Biochemist: The target is a pentapeptide repeat-containing protein from Treponema.

Target sequence: MFEPTPYCSTSDFAKLMHTSTHIHGVYAPRMRLNRVDFSGFHFVGCNFFNTVFNACVFANVVMRMCFFERCYLVNSSFTEADIQFSSFEGSILHTVSFAHAVLLSDNFNRIHAQDVSFQESDLSHTRFLHATLATVRFENCTVQHTHFMPSHTTHCTFKGSSTEHAHIYLSDLP

Starting minibinder sequence: MSEPEAHLKRLKEMLEELKEKIKELKEEAKESKNKKEKKSLKRQAKKIEKSAKDLEEAIKKYEERMKR

In silico complex, binder last:
């Protein structure tokens, strides 16, 4: 039976994934993960601080209270993920999809995003404060009580998303 | 502070945030004059209570790992 130490190395994390689809209370920072398939996994209270995810698949993952802070996420998909009370704060997102995801009460503050889609996602109570958003699509989203206060935006769209109950604060500040 | 201790602190901070949100929702529900809104707020609080329980279990499990 595998029992990780307080620090979970990349090899320890791989072993955990081999033994269970339900991963709880793991501190696994500074990993470099390429083409890993997390589809259908359940994570609770897991911290991936400063990890690189390249071409990873998080299809239909369930995440609660997980931290992807100061991560680099590239060419990765969270399609149909259910992610709540989780943080991506300070992360770099490059070519990432959250299409059809449930993203409730999540923290995307201070992200640097380029070519990211939230198409048809539920972003209720989620925050994008001080984010840099380049070519980010919020098409056909639910944005009830969603907070947008980006530092910079270019080529972002909200087509099909009712912003009546969203909190949008646009800044042209340098 | 060590990184494992920082992670545990982060989880405990998140737990306190959830508890505060639960309290806010319950207070808002108590003051609402709309039956449908009051019921919706109570359901939201219950969902967050479940997440708080799951987090408490995750904290306990991580504390056990720190003793090794």
């Amino acid at each position: 039976m595998f029992e990780p130490t307080p620090y979970c190395s990349t090899s320890d994390f791989a072993k955990l994934m081999h033994t269970s689809t339900h991963i709880h209370g793991v501190y696994a920072p500074r990993m470099r993960l390429n083409r890993v398939d997390f589809s259908g996994f359940h994570f609770v209270g897991c911290n991936f601080f400063n990890t690189v995810f390249n071409a990873c698949v998080f299809a239909n993952v369930v995440m609660r209270m997980c931290f992807f802070e100061r991560c680099y996420l590239v060419n990765s998909s969270f399609t149909e993920a259910d992610i709540q009370f989780s943080s991506f704060e300070g992360s770099i997102l490059h070519t990432v999809s959250f299409a059809h995801a449930v993203l409730l009460s999540d923290n995307f503050n201070r992200i640097h995003a380029q070519d990211v889609s939230f198409q048809e996602s539920d972003l209720s109570h989620t925050r994008f404060l001080h984010a840099t958003l380049a070519t980010v699509r919020f098409e056909n989203c639910t944005v009830q009580h969603t907070h947008f206060m980006p530092s910079h935006t270019t080529h972002c769209t909200f087509k099909g998303s009712s912003t009546e109950h969203a909190h949008i604060y646009l800044s042209d500040l340098p | 502070m060590s990184e494992p201790e920082a992670h545990l602190k982060r989880l405990k901070e998140m737990l306190e945030e959830l508890k505060e949100k639960i309290k806010e929702l319950k207070e808002e529900a108590k003051e609402s004059k709309n039956k449908k809104e009051k019921k919706s707020l109570k359901r939201q609080a219950k969902k967050i209570e479940k997440s708080a329980k799951d987090l408490e279990e995750a904290i306990k499990k991580y504390e056990e790992r720190m003793k090794r």

Structural biologist: All the structures and binding outcomes here are computed predictions, not measurements.

Biochemist: In the first round, is H7F predicted to weaken or strengthen binding?

Structural biologist: To strengthen it greatly, so this becomes the reference, our best design so far. The binder's His7, in helix 1, lies against target Tyr27 and Asn47, with hydrogen bonds to Asn47 and the Gly45 backbone. Phe7 gives up those bonds, keeps both neighbours and adds target Cys46 and Phe67. I infer that a nonpolar ring among these aromatic residues is worth more than the hydrogen bonds.

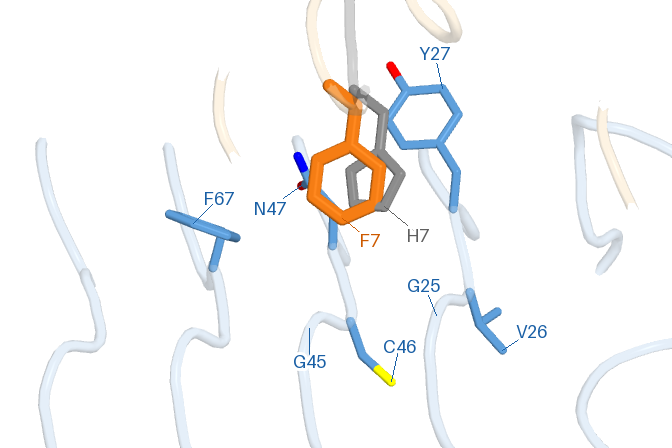
H7F near target Tyr27, Cys46, Asn47 and Phe67, with the old side chain gray, the new one orange and target residues blue. Here and below, any dashes link polar atoms that lie close in one sampled model; only those that persist from model to model count as bonds in the text.

Biochemist: Does S51N push the predicted affinity up or down?

Structural biologist: Neither, it seems, and the reference stands. Ser51, in helix 2, only grazes target Arg64 and Met65, whereas Asn51 rests against Met65 and Phe85. A polar amide probably gains little from such greasy partners.

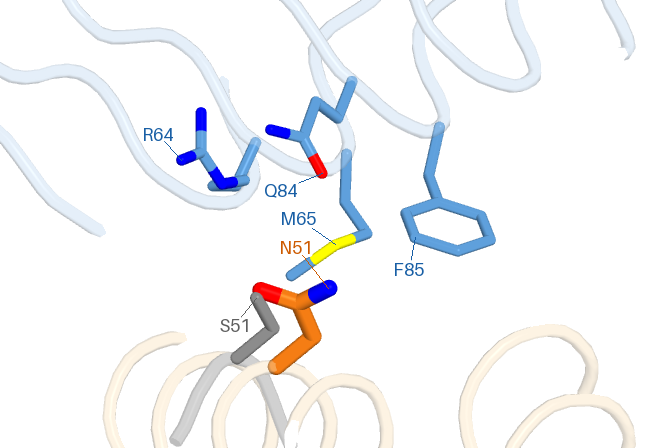
S51N with target Arg64, Met65 and Phe85.

Biochemist: Would you class F7M as affinity-enhancing, affinity-reducing or neutral?

Structural biologist: Strongly affinity-reducing in the prediction, so Phe7 stays. Met7 still meets target Tyr27, Cys46 and Asn47 but loses Phe67. A flexible nonpolar chain apparently cannot replace the broad, rigid ring.

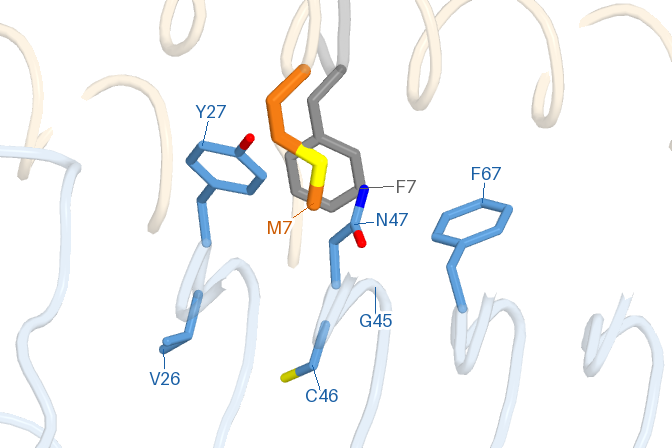
F7M with target Tyr27, Cys46, Asn47 and Phe67.

Biochemist: Is the version with F7L and R10V a better binder than the reference?

Structural biologist: No, it is predicted to be far poorer, and is dropped. The substitutions remove the ring and, a turn along helix 1, an arginine that leans on target Phe67 and forms a salt bridge with Glu69. The variant cannot be placed reliably on the target, so its contacts are unknown, and either loss could be responsible.

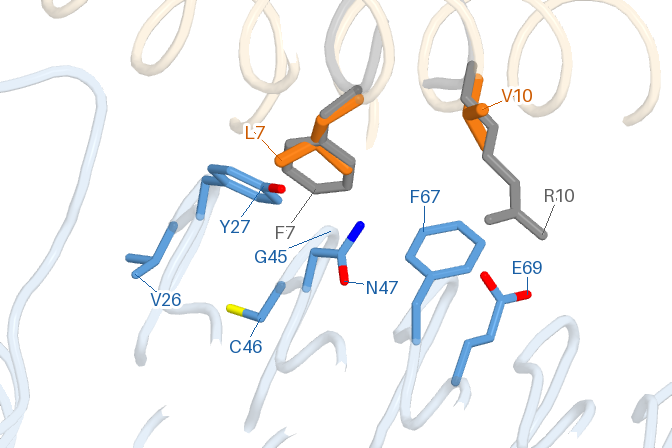
F7L and R10V laid onto the earlier design's pose, with target Tyr27, Phe67 and Glu69.

Biochemist: Do M14N and D54L together weaken or strengthen binding?

Structural biologist: They strengthen predicted binding, and both enter the reference. Met14, in helix 1, touches target Met65, Phe67 and Phe85, while Asn14 keeps only Met65. In helix 2, Leu54 takes over from Asp54 against target Val44. Replacing a charge beside valine with a hydrocarbon plausibly helps, but neither substitution appears alone, so I cannot assign the credit.

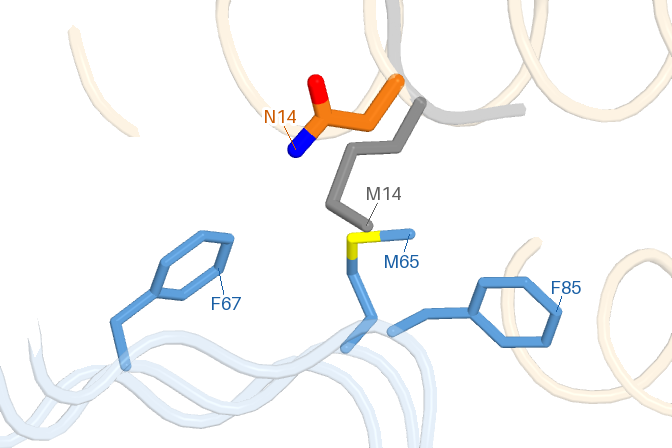
M14N with target Met65, Phe67 and Phe85.

Biochemist: Which way do F7L, L18M and I48M move the affinity?

Structural biologist: Sharply down in the prediction, so none is kept. Leu7 reaches target Tyr27, Asn47 and Phe67 but not Cys46. Met18 retains target Phe85 but loses Met65, and Met48 sits more firmly on Phe85 than Ile48 does. I suspect the missing ring, given the other losses at position 7, although the methionines may contribute.

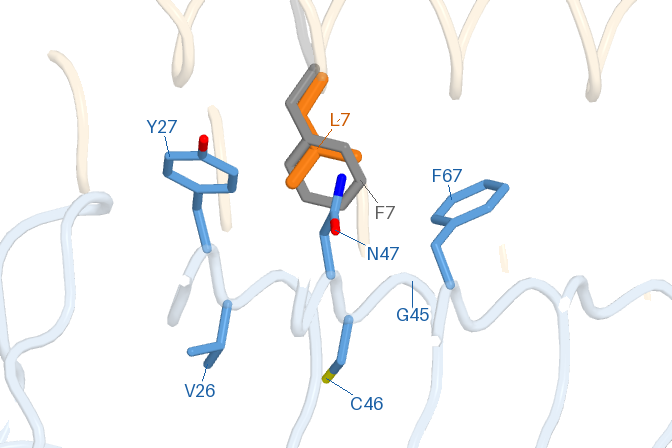
F7L with target Tyr27, Cys46, Asn47 and Phe67.

Biochemist: How would you classify K47R?

Structural biologist: As predicted to be neutral, leaving the reference unchanged. Lys47, in helix 2, has no lasting contact with the target. Arg47 forms a hydrogen bond to target Gln84 and lies along it and Leu104, yet these new contacts bring no clear gain.

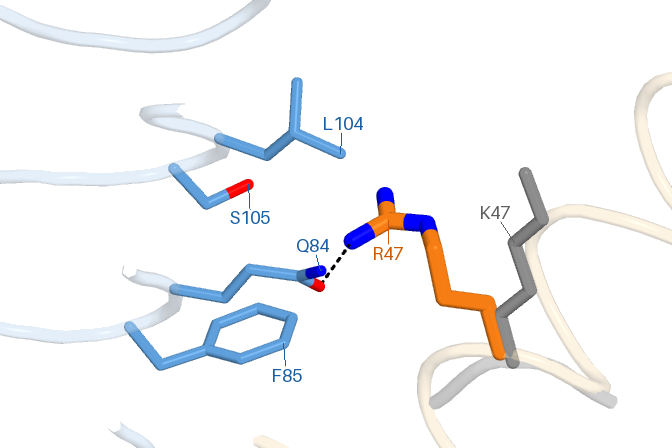
K47R with target Gln84 and Leu104.

Biochemist: Does K47R combined with S51V and Y62L give a better binder than the reference?

Structural biologist: Yes, it is predicted to be better, and all three are carried forward. Arg47 again engages target Gln84 and Leu104, now with Phe85 too. Val51 keeps serine's contact with Phe85 and adds target Arg64. Leu62, further along helix 2, keeps target Gly25 but gives up tyrosine's contact with Tyr27. Elsewhere, binder Phe7 and Leu11 settle against target Gly45. Valine may suit the surface by Phe85 better than serine or asparagine. Since K47R alone is neutral, the gain probably needs at least one of its companions.

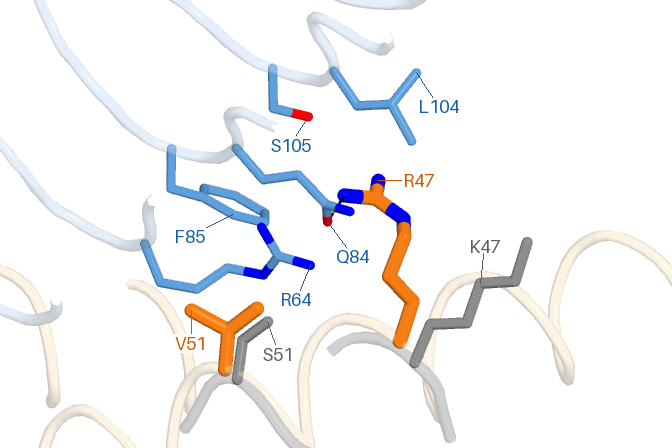
S51V and K47R with target Arg64, Gln84, Phe85 and Leu104.

Biochemist: Do K19Y, K21L and E64K weaken or strengthen binding?

Structural biologist: Neither; predicted binding is steady, and we keep the reference. Leu21, in helix 1, reaches target Phe85, which Lys21 does not, but with no evident benefit. Binder positions 19 and 64 stay clear of the target before and after.

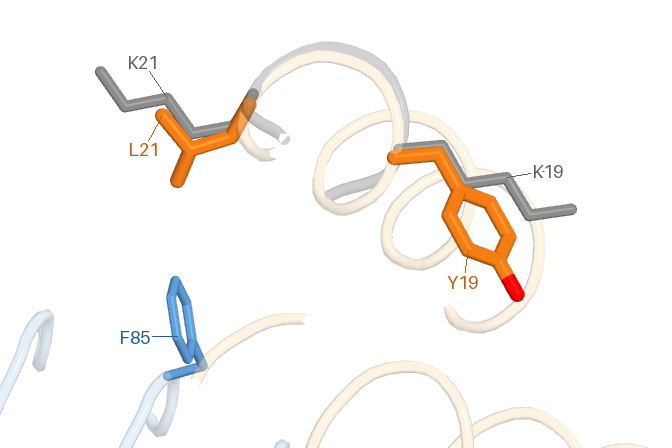
K21L and K19Y with target Phe85.

Biochemist: Do S2T and M66I send the affinity up or down?

Structural biologist: Neither way in the prediction, so they are left out. Binder position 2, in the opening loop, stays off the target. Ile66, at the end of helix 2, covers target Pro6 as Met66 does, so either nonpolar side chain seems adequate.

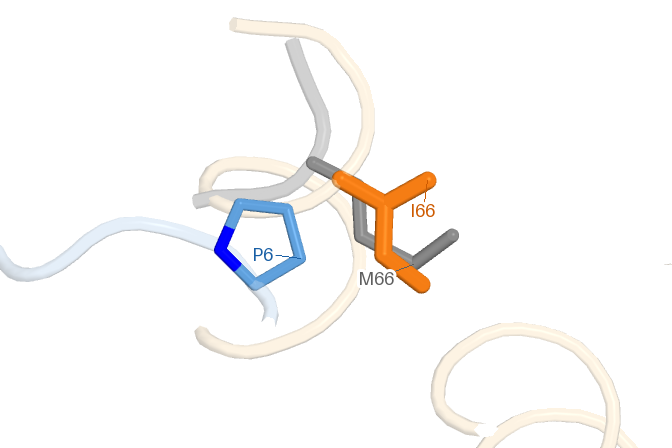
M66I with target Pro6.

Biochemist: Is the pair I48A and E49K enhancing, reducing or neutral?

Structural biologist: Neutral, as computed, and not adopted. Ala48 only brushes target Phe85, where Ile48 makes proper contact, and position 49 misses the target with either charge. Binder Arg47 loses its hydrogen bond to target Gln84, while binder Gln44 gains contact with His125. Ile48's bulk looks dispensable.

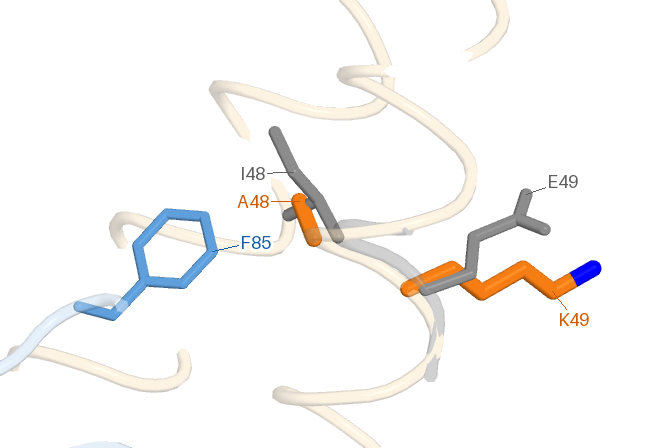
I48A and E49K with target Phe85.

Biochemist: Is the R47N version a better binder than the reference?

Structural biologist: No, they are predicted to be on par, and Arg47 stays. Asn47 keeps the hydrogen bond to target Gln84 but loses arginine's packing against Gln84, Phe85 and Leu104. That packing appears to matter little, consistent with K47R alone.

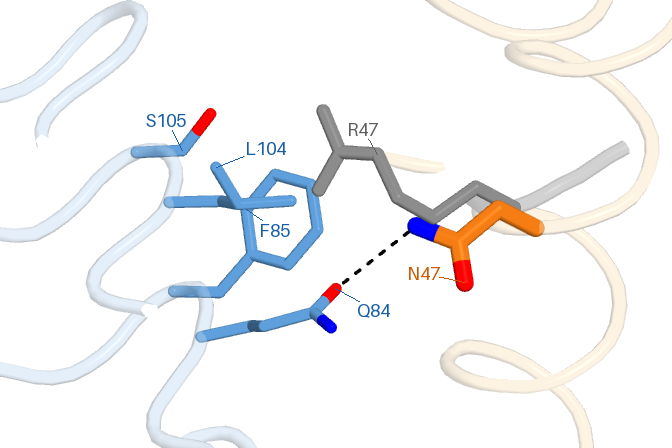
R47N with target Gln84, Phe85 and Leu104.

Biochemist: Do Q44N and K61A strengthen binding or weaken it?

Structural biologist: Neither, by the prediction, so the reference holds. In helix 2, glutamine and asparagine at position 44 both just skim target His125. Ala61 keeps lysine's contact with target His24 but loses its salt bridge to target Glu3, which suggests that this bridge is not essential.

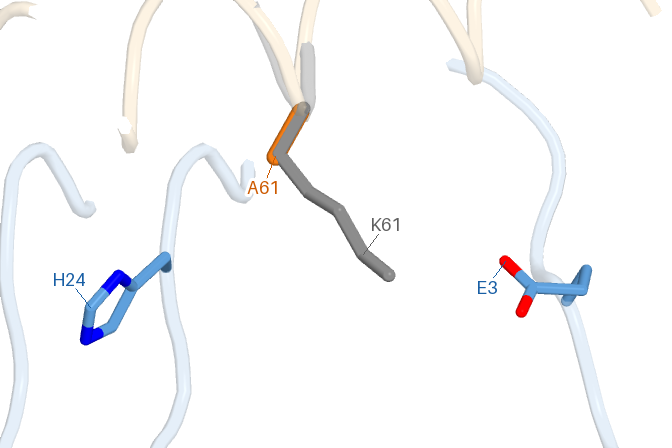
K61A with target Glu3 and His24.

Biochemist: Does S2T by itself raise or lower the affinity?

Structural biologist: The prediction hardly moves, and Ser2 remains. Neither side chain has a stable contact with the target, so the added methyl group presumably has no partner.

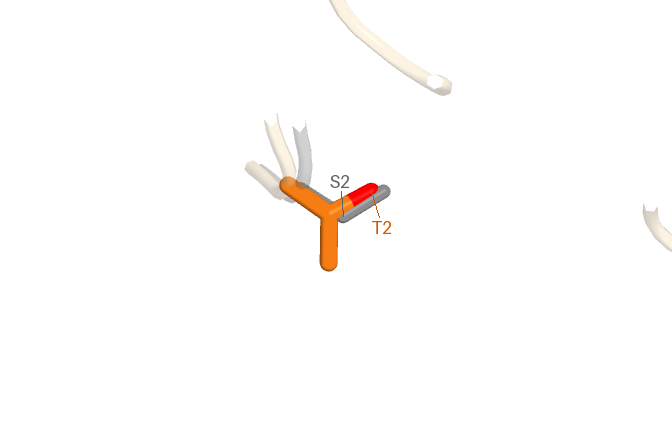
S2T, with no target residue close enough to draw.

Biochemist: Where would you place S2T with K21L and K23E?

Structural biologist: In the neutral class for predicted affinity, so none is retained. Thr2 remains unengaged, and Leu21 now makes only glancing contact with target Phe85. The charge reversal at position 23, in helix 1, lies away from the interface.

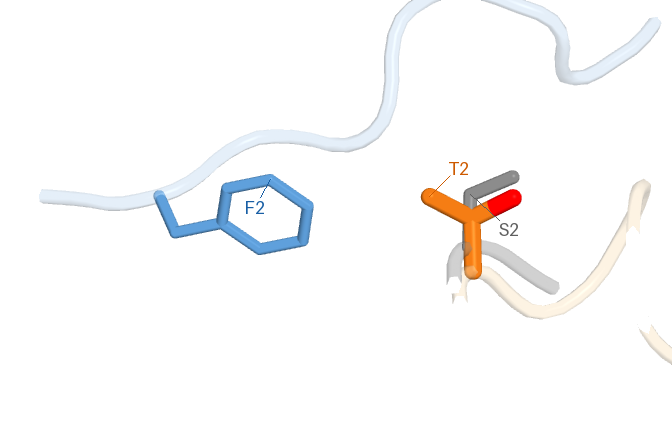
S2T with target Phe2.

Biochemist: Does E24K make a better binder than the reference?

Structural biologist: No, the predictions are level, and Glu24 stays. This helix 1 position does not engage the target with either charge. Binder Arg65 and Arg68 lose packing against target Pro4 and Glu3, respectively, at no apparent cost.

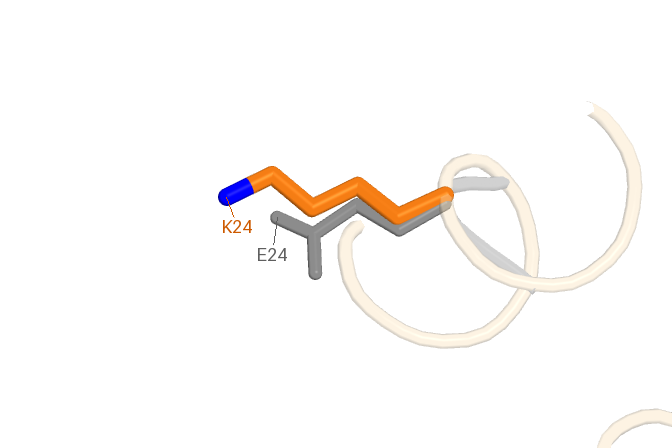
E24K, with no target residue near enough to show.

Biochemist: Does R43K weaken or strengthen binding?

Structural biologist: Neither; the modelled binding holds steady, as does the reference. The substitution preserves a positive charge in helix 2, and neither residue has a persistent partner on the target.

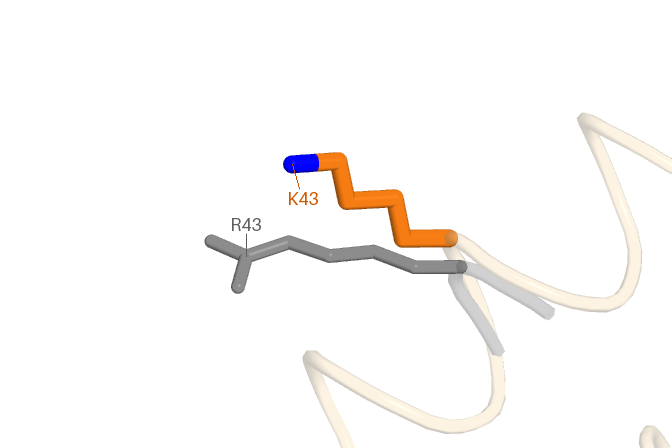
R43K, with no target residue within drawing distance.

Biochemist: Do A6M, Q44N and I48A push the affinity up or down?

Structural biologist: Neither direction in the prediction, so they are set aside. Met6, in helix 1, misses the target just as Ala6 does. Asn44 forms a hydrogen bond to target His125, which Gln44 merely skims, while Ala48 gives up most of isoleucine's contact with target Phe85. These changes may be minor or may cancel.

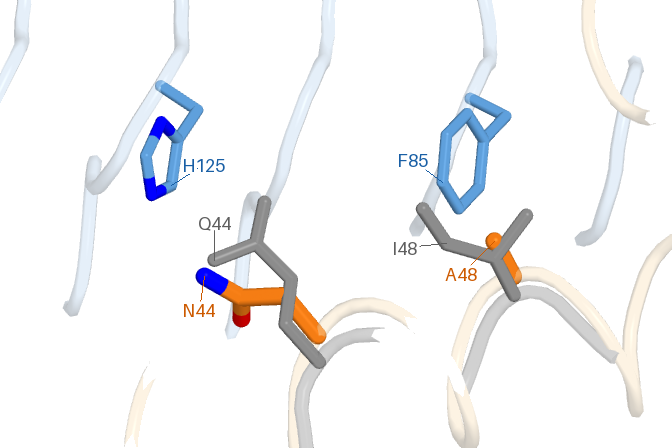
Q44N and I48A with target Phe85 and His125.

Biochemist: Which design is best overall?

Structural biologist: The reference from round eight, carrying H7F, M14N, K47R, S51V, D54L and Y62L. It is predicted to bind far better than the start, with a confidently modelled interface.

Its sequence is: MSEPEAFLKRLKENLEELKEKIKELKEEAKESKNKKEKKSLKRQAKRIEKVAKLLEEAIKKLEERMKR

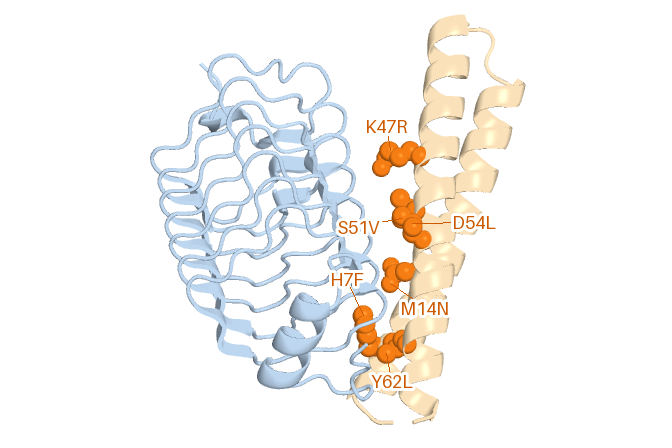
The whole final complex, with the target pale blue, the binder pale orange and the side chains that differ from the start as orange spheres.

Biochemist: What does this target want from a binder?

Structural biologist: Above all, the predictions favor phenylalanine at binder position 7, against target Tyr27, Gly45, Cys46, Asn47 and Phe67. They also favor nonpolar side chains along helix 2: Val51 by target Arg64 and Phe85, Leu54 by Val44 and Leu62 by Gly25. Those arrive in combinations, as does Asn14, so their individual worth is uncertain.

Binder Leu11, Leu18 and Leu55 add nonpolar cover over target Phe67, Met65 and Phe85. Salt bridges join binder Arg10 to target Glu69 and binder Glu3 to target Arg30, while binder Arg65 hydrogen-bonds to the backbone of target His24 and Gly25. None of these residues is varied alone.

Binder positions 44, 47, 48, 61 and 66 tolerate the alternatives tried, and changes away from the interface offer little. The predictions argue against histidine or methionine at position 7, probably leucine too, and against assuming that an extra contact means tighter binding.